Client: The target is an ACT domain-containing protein from Paenibacillaceae: MTQYAGLRELAELIRRLEPELAGAQLSILAHENKEEIATLLVEGLGTKIPVQHSSGEYANHLAILRVGANKYTFAQDWREVYISEINYCACRIPPGAHGLLVRHIDYPGVIYDVSRKLAEYQINVSKLNVSREQKGKNALLISVTDEEITPTIVSAIEELPQITKVLSLQ

The starting nanobody is: EVQLVESGGGLVQPGGSLTLSCAASGSTSNFKDMAWYRQAPGKKRELVAGILSGGATIYADSVKGRFTISRDNAKNSVYLQMNSLRAEDTAVYYCAVTLKKWTTTLHWGQGTLVTVSS

Here is the predicted structure of the unmutated complex.
Amino acid sequence: MTQYAGLRELAELIRRLEPELAGAQLSILAHENKEEIATLLVEGLGTKIPVQHSSGEYANHLAILRVGANKYTFAQDWREVYISEINYCACRIPPGAHGLLVRHIDYPGVIYDVSRKLAEYQINVSKLNVSREQKGKNALLISVTDEEITPTIVSAIEELPQITKVLSLQ
Amino acid sequence: EVQLVESGGGLVQPGGSLTLSCAASGSTSNFKDMAWYRQAPGKKRELVAGILSGGATIYADSVKGRFTISRDNAKNSVYLQMNSLRAEDTAVYYCAVTLKKWTTTLHWGQGTLVTVSS
Repeated sequence: MTQYAGLRELAELIRRLEPELAGAQLSILAHENKEEIATLLVEGLGTKIPVQHSSGEYANHLAILRVGANKYTFAQDWREVYISEINYCACRIPPGAHGLLVRHIDYPGVIYDVSRKLAEYQINVSKLNVSREQKGKNALLISVTDEEITPTIVSAIEELPQITKVLSLQ
Repeated sequence: EVQLVESGGGLVQPGGSLTLSCAASGSTSNFKDMAWYRQAPGKKRELVAGILSGGATIYADSVKGRFTISRDNAKNSVYLQMNSLRAEDTAVYYCAVTLKKWTTTLHWGQGTLVTVSS
């Protein structure tokens, strides 16, 4: 019985988001059970990658995975593991979550445009987070949804103006 | 294995109408989404219309009000009614489906050419 139930599944999610794992590097931040955490994450990623330990202190952070320009933070509170941050966009993505990650050029209407499309497709949003990586340029929207985001829905949202990439969480 | 066969393409004058059909065969699986994409020479393949398993429809902004997607689950078929056709609608049109079991993968047909020219 592992105290990190679902951690492997979160890494599997990242593998789907980053199928090539370009330049991937894993840093274990947890103070205890570093080997177990690393093993579960590497198992979920499906390939060996460099693993190192960090000197920083974070009460609930387990690990950070860097893939190219992207950063994924794994955290735990109580018995739940989740992705707590993607590229400085705060979030809470539990194992098995449905939803989407939207990369876009920063503009005022992105929440309206994405949410309107999701409502048209009968998708209920349970969480929505936005963060600007660079003012007036790159930005990230993360939405957790009740329903699965299919490739057809991904395509539809990618055709919105100012949207550069859409990835399904599940 | 799923095979998709498109039909109904051809040459049509601007302002005209055309109905594309796509029949899926070789599978007893329930289809989740069924969709039409198109690709004009030198351009990316783009979504034209989709119909989700629950019946909700999706349209590219460029075709809203002119195109209508529908499906017949008994025949495993999807249709695209194209009205008020324009030269910019000229493209190879592809049928695409997702299966309930493999929802992250699109299965494509071979395509059918639609040419809108006077």

Consultant: All the structures and binding effects here come from computation rather than measurement.

Client: The first step is L106Q, in the binder's CDR3, where the leucine rests against target P151. What happens?

Consultant: It is predicted to strengthen binding and becomes the baseline. Glutamine still rests against P151, while binder T98 loses its contact with that proline. These contacts don't explain the gain.

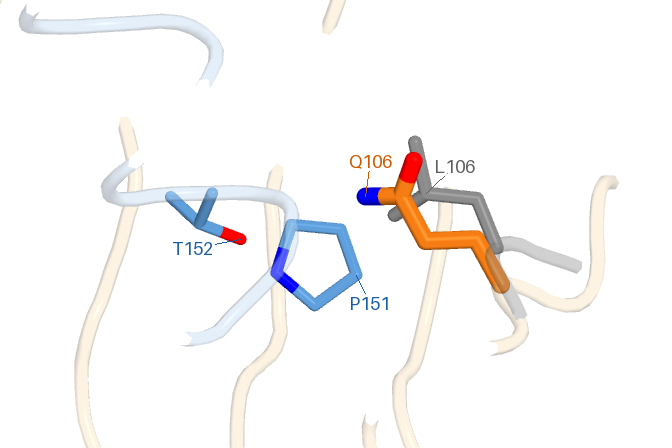
L106Q beside target P151 and T152, with the old side chain in gray, the new one in orange and target residues in blue. Each close-up shows one of several predicted models, with close polar atoms joined by dashes; the text follows the consensus of the predictions, so the two can differ.

Client: What about K101S? That CDR3 lysine has no lasting contact with the target.

Consultant: Predicted binding is essentially unchanged, so K101 stays. Serine makes no lasting contact either. Binder T103 loses its hydrogen bond and packing with target E148, while binder K32 gains packing there, which may compensate.

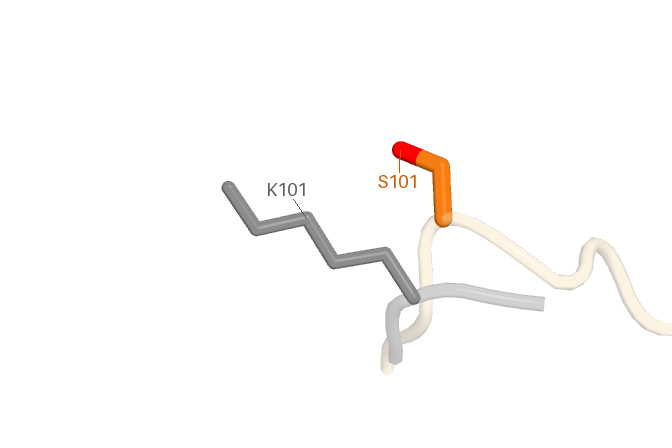
K101S, with no target residue near enough to draw.

Client: Next come D33G and I58T together. In CDR1, D33 hydrogen-bonds to and lies against target T150 and T152. In CDR2, I58 leans on target Y121.

Consultant: The pair comes out far behind in the prediction and is dropped. The variant has no reliable placement on the target. Glycine removes the hydrogen-bonding side chain and threonine offers less nonpolar surface, so either could contribute.

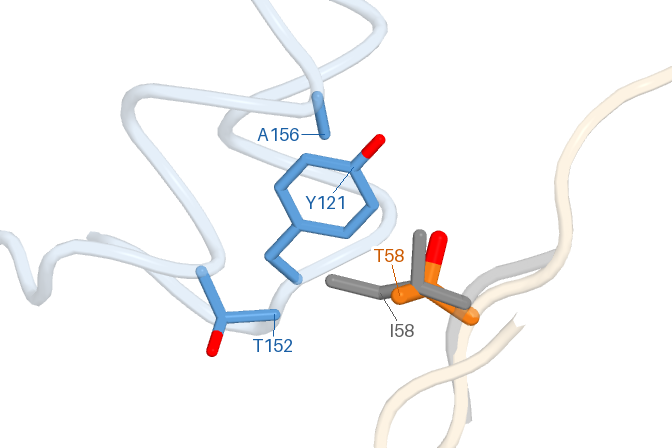
I58T with target Y121, T152 and A156, the variant overlaid on the baseline pose.

Client: How does S29F fare? This CDR1 serine has no consistent partner on the target.

Consultant: It is computed to be strongly unfavorable, and S29 is kept. No dependable binding arrangement emerges. Lost contacts can't account for that, though a bulky ring might alter how CDR1 folds.

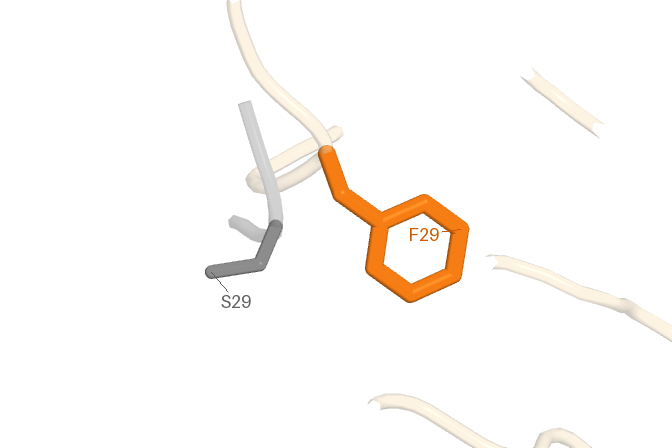
S29F, with no target residue within drawing range.

Client: And K32L, replacing the CDR1 lysine that forms a salt bridge with target E148?

Consultant: It comes out about level in the prediction, so the baseline stands. Leucine gives up the salt bridge and settles against target T150. Either that packing makes up the difference or the bridge is worth little, as is common for charge pairs exposed to water.

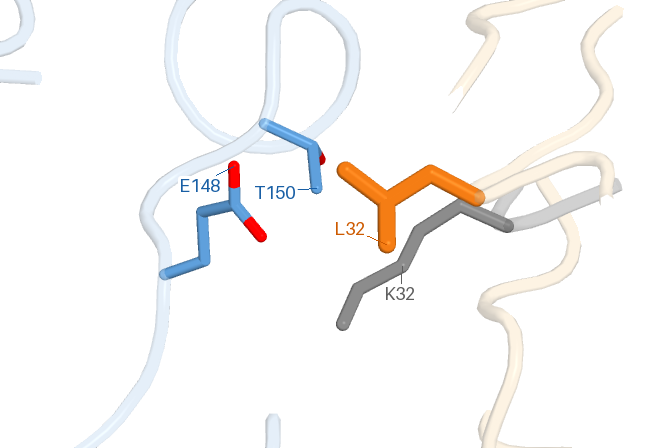
K32L near target E148 and T150.

Client: Another step combines L52D and T103N. In CDR2, L52 sits against target Y121, T152 and I153. In CDR3, T103 touches and hydrogen-bonds to target E148.

Consultant: Predicted binding is sharply reduced, and neither substitution is kept. The complex is too uncertain to read new contacts from. Placing a charge against a partly nonpolar patch may be costly, since aspartate must shed water there, but its effect can't be separated from that of T103N.

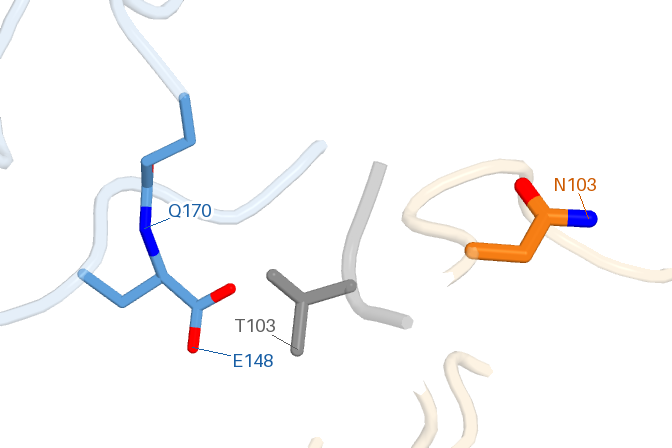
T103N with target E148 and Q170, the variant superimposed on the baseline pose.

Client: What does A35R do? The alanine, in CDR1, only grazes target T152.

Consultant: It is predicted to weaken binding greatly, so alanine stays. The nanobody finds no convincing position on the target. A small residue with little contact can still occupy a tight space, and arginine probably doesn't fit this one.

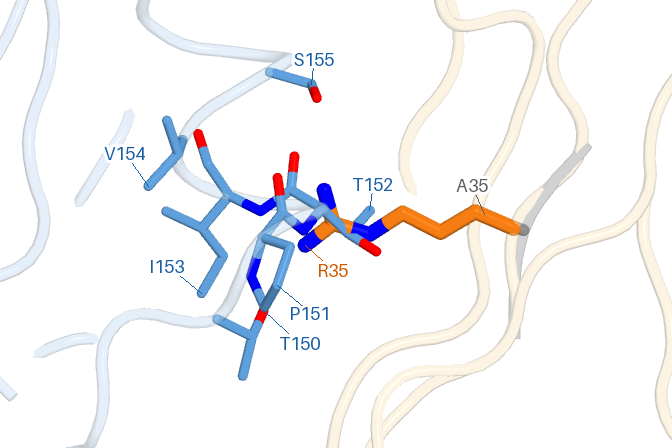
A35R with the target stretch from T150 to S155.

Client: Suppose D33L goes with T103N. Binder D33 has its hydrogen bonds and packing with target T150 and T152, and binder T103 has both with target E148.

Consultant: That combination is computed to be highly unfavorable and is set aside. It yields no trustworthy pose. Leucine is roughly the size of aspartate but cannot accept hydrogen bonds from the threonine hydroxyls. That is a plausible cause, although T103N again clouds the comparison.

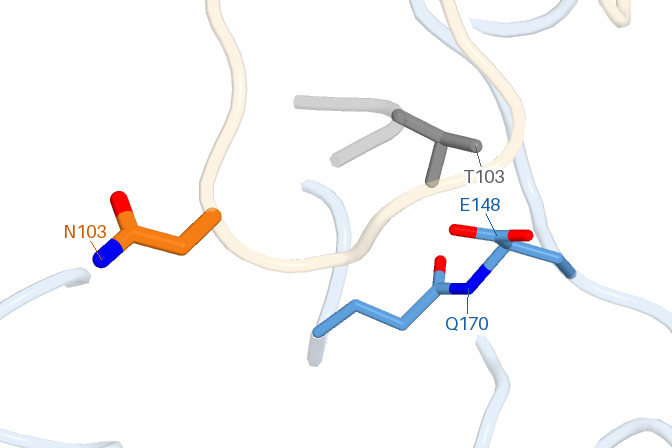
T103N near target E148 and Q170, with this variant placed in the baseline pose.

Client: What if D33G is paired with I58V? These are the binder's aspartate facing target T150 and T152 and its isoleucine against target Y121.

Consultant: Predicted binding is greatly reduced, and the baseline holds. The new contacts can't be assigned reliably. Valine is a mild replacement for isoleucine, so suspicion falls on the loss of D33, though no step changes it alone.

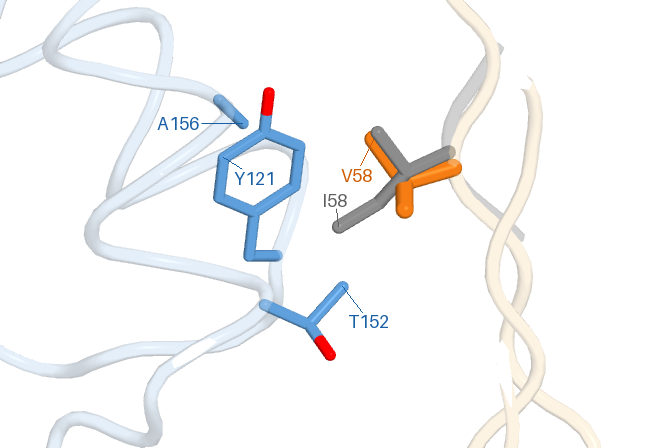
I58V with target Y121, T152 and A156, the variant aligned to the baseline pose.

Client: Then there are G50S and T105R. G50 in CDR2 just brushes target T152, and T105 in CDR3 just brushes target P151.

Consultant: Together they come out well behind in the prediction, a large loss, and are not carried forward. No well-defined complex results. There may be no room for a side chain at position 50, or arginine may disturb CDR3.

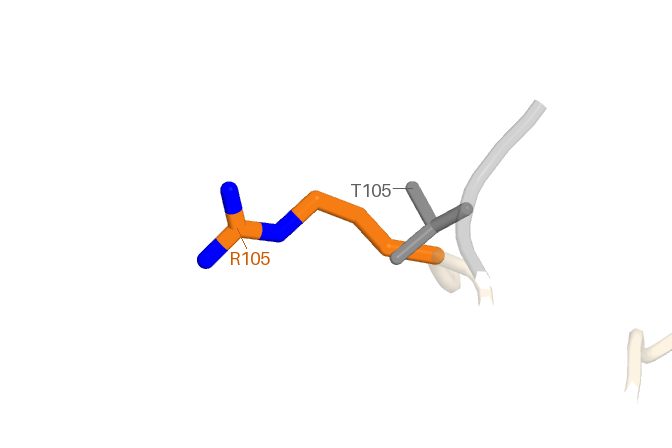
T105R in the variant overlaid on the baseline pose, with no target residue close enough to show.

Client: How about L52N with T104Y? Binder L52 lies against target Y121, T152 and I153, while T104 in CDR3 makes only glancing contact with target P151 and Q170.

Consultant: Predicted binding is greatly improved, and both join L106Q in the baseline. N52 rests on target Y121 and hydrogen-bonds to its backbone, and Y104 does the same with target Q170. Binder D33 gains a hydrogen bond and packing with Y121, and binder A56 also closes against it. Meanwhile, binder L47 loses its packing with target S155, and binder T103 its hydrogen bond to target E148.

The closer fit around Y121 may be the reason: a neutral amide can donate a hydrogen bond to backbone and avoids the charge that aspartate brings. The tyrosine's longer reach may help too, and this step can't divide the credit.

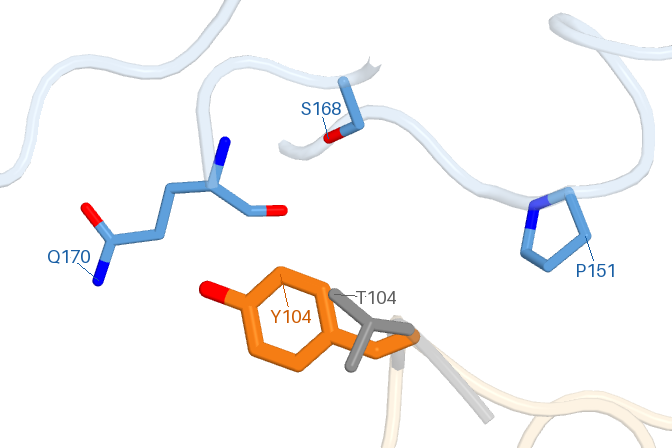
T104Y beside target P151, S168 and Q170.

Client: From there, what do T103D and Y104W do? Binder T103 now only skims target E148 through P151 and Q170, and Y104 has its packing and backbone hydrogen bond with Q170.

Consultant: They are computed to be about neutral, so the baseline is retained. D103 has no lasting contact. W104 leaves Q170 to lie against target E148, T150 and P151, and binder D33 gains packing with target T152. One set of contacts seems to substitute for another.

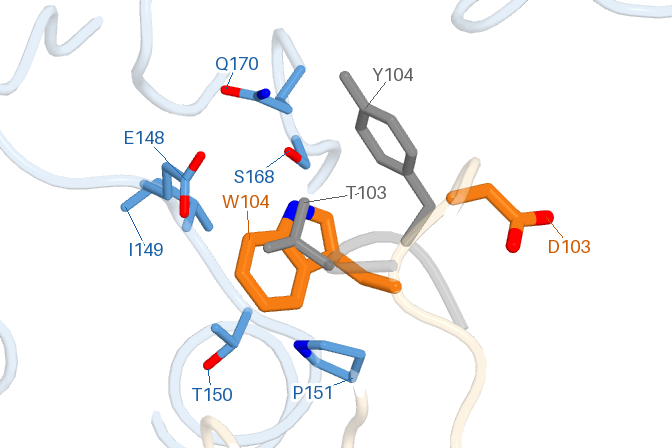
Y104W and T103D with target E148 through P151, S168 and Q170.

Client: And W102D? That CDR3 tryptophan holds no stable contact with the target.

Consultant: The prediction shows no real change in binding, and W102 remains. Aspartate doesn't engage the target either, which probably explains why such a different side chain is tolerated.

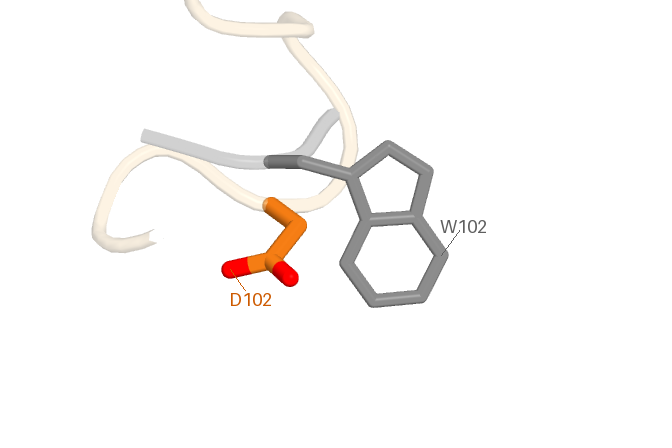
W102D, with no target residue near enough to appear.

Client: What about T57I in CDR2, where the threonine lightly touches target E120 and Y121?

Consultant: Predicted binding stays about the same, so T57 is kept. Isoleucine touches the same residues just as lightly, suggesting that its added nonpolar surface finds little to cover.

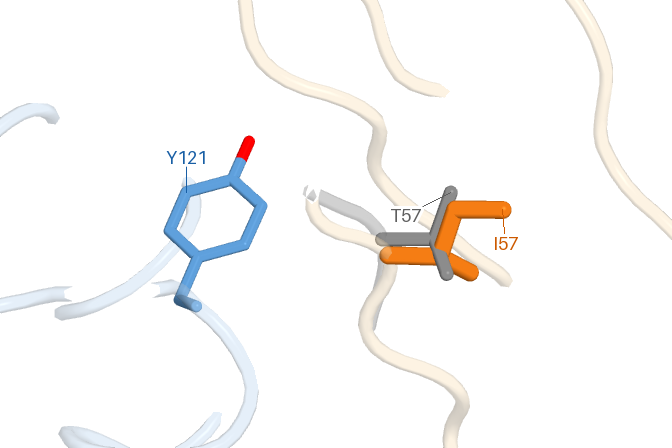
T57I next to target Y121.

Client: Take G50R with T98R. Binder G50 is in faint contact with target Y121 and T152, and T98 in CDR3 sits against target P151.

Consultant: These are predicted to weaken binding severely, and both are left out. The nanobody can't be placed with any certainty. Long, charged side chains probably crowd the interface. Both variants that replace G50 fare badly, but each carries another substitution.

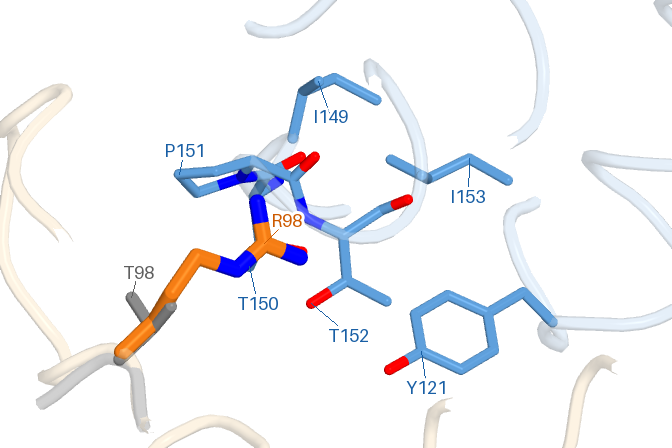
T98R with target Y121 and I149 through I153, the variant set onto the baseline pose.

Client: And K32N with Y104V? Binder K32 forms a salt bridge with target E148 and touches target T150. Binder Y104 lies against target Q170 and hydrogen-bonds to its backbone.

Consultant: The pair comes out roughly even in the prediction, leaving the baseline as it is. N32 only grazes T150, and V104 only grazes target P151. Binder D33 gains packing with target T152, and binder T103 regains its hydrogen bond to E148, which may offset the losses. Tyrosine thus looks replaceable at position 104, hinting that L52N matters more in their joint gain, without proving it.

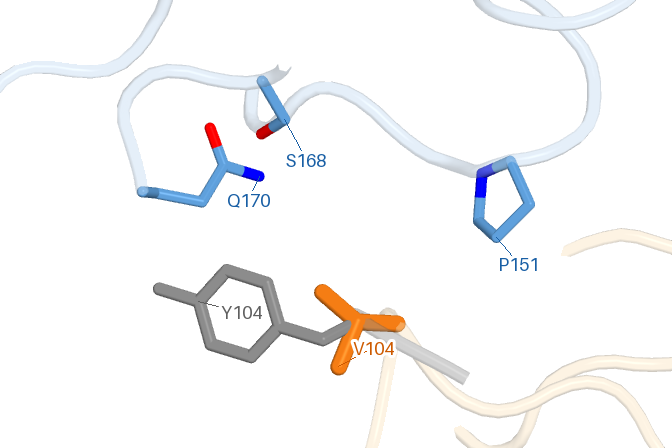
Y104V near target P151, S168 and Q170.

Client: Which design ranks highest overall?

Consultant: The one carrying L52N, T104Y and L106Q. It comes out far ahead of the start in the prediction, with moderate confidence in its modelled interface. Its sequence is: EVQLVESGGGLVQPGGSLTLSCAASGSTSNFKDMAWYRQAPGKKRELVAGINSGGATIYADSVKGRFTISRDNAKNSVYLQMNSLRAEDTAVYYCAVTLKKWTYTQHWGQGTLVTVSS

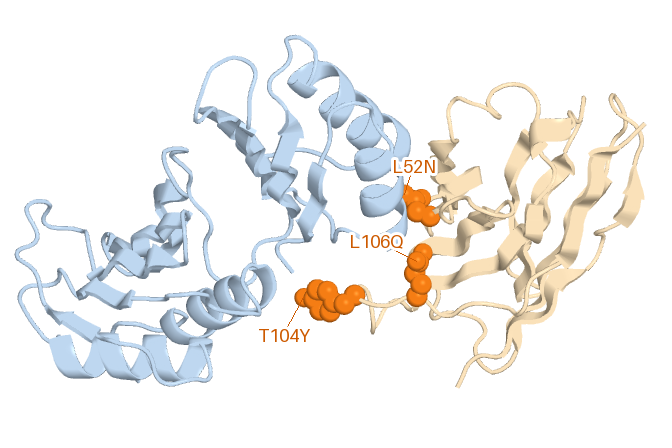
The whole final complex, with the target in pale blue, the binder in pale orange and the side chains that differ from the start as orange spheres.

Client: So what does this target want from a binder?

Consultant: The predictions favor a close fit around target Y121 and the stretch from T150 to A156. Binder D33 links them, hydrogen-bonding to Y121, T150 and T152. The best design surrounds Y121 with a neutral hydrogen-bonding residue at binder position 52 and nonpolar ones at 56 and 58. Binder T98 and Q106 cover target P151, with glutamine preferred to leucine at 106.

The framework also takes part in the model, though no step tests it. Binder Y37 hydrogen-bonds to target S155, binder L47 lies against target T152 and A156, and binder D61 and K64 form salt bridges with target K117 and E120, respectively.

Binder positions 32, 57, 101, 102 and 104 appear to allow some variety. The predictions argue against phenylalanine at 29 and arginine at 35. With less certainty, because the substitutions come in pairs, they favor keeping D33 and G50 and avoiding a negative charge at 52 or arginine at 98 and 105.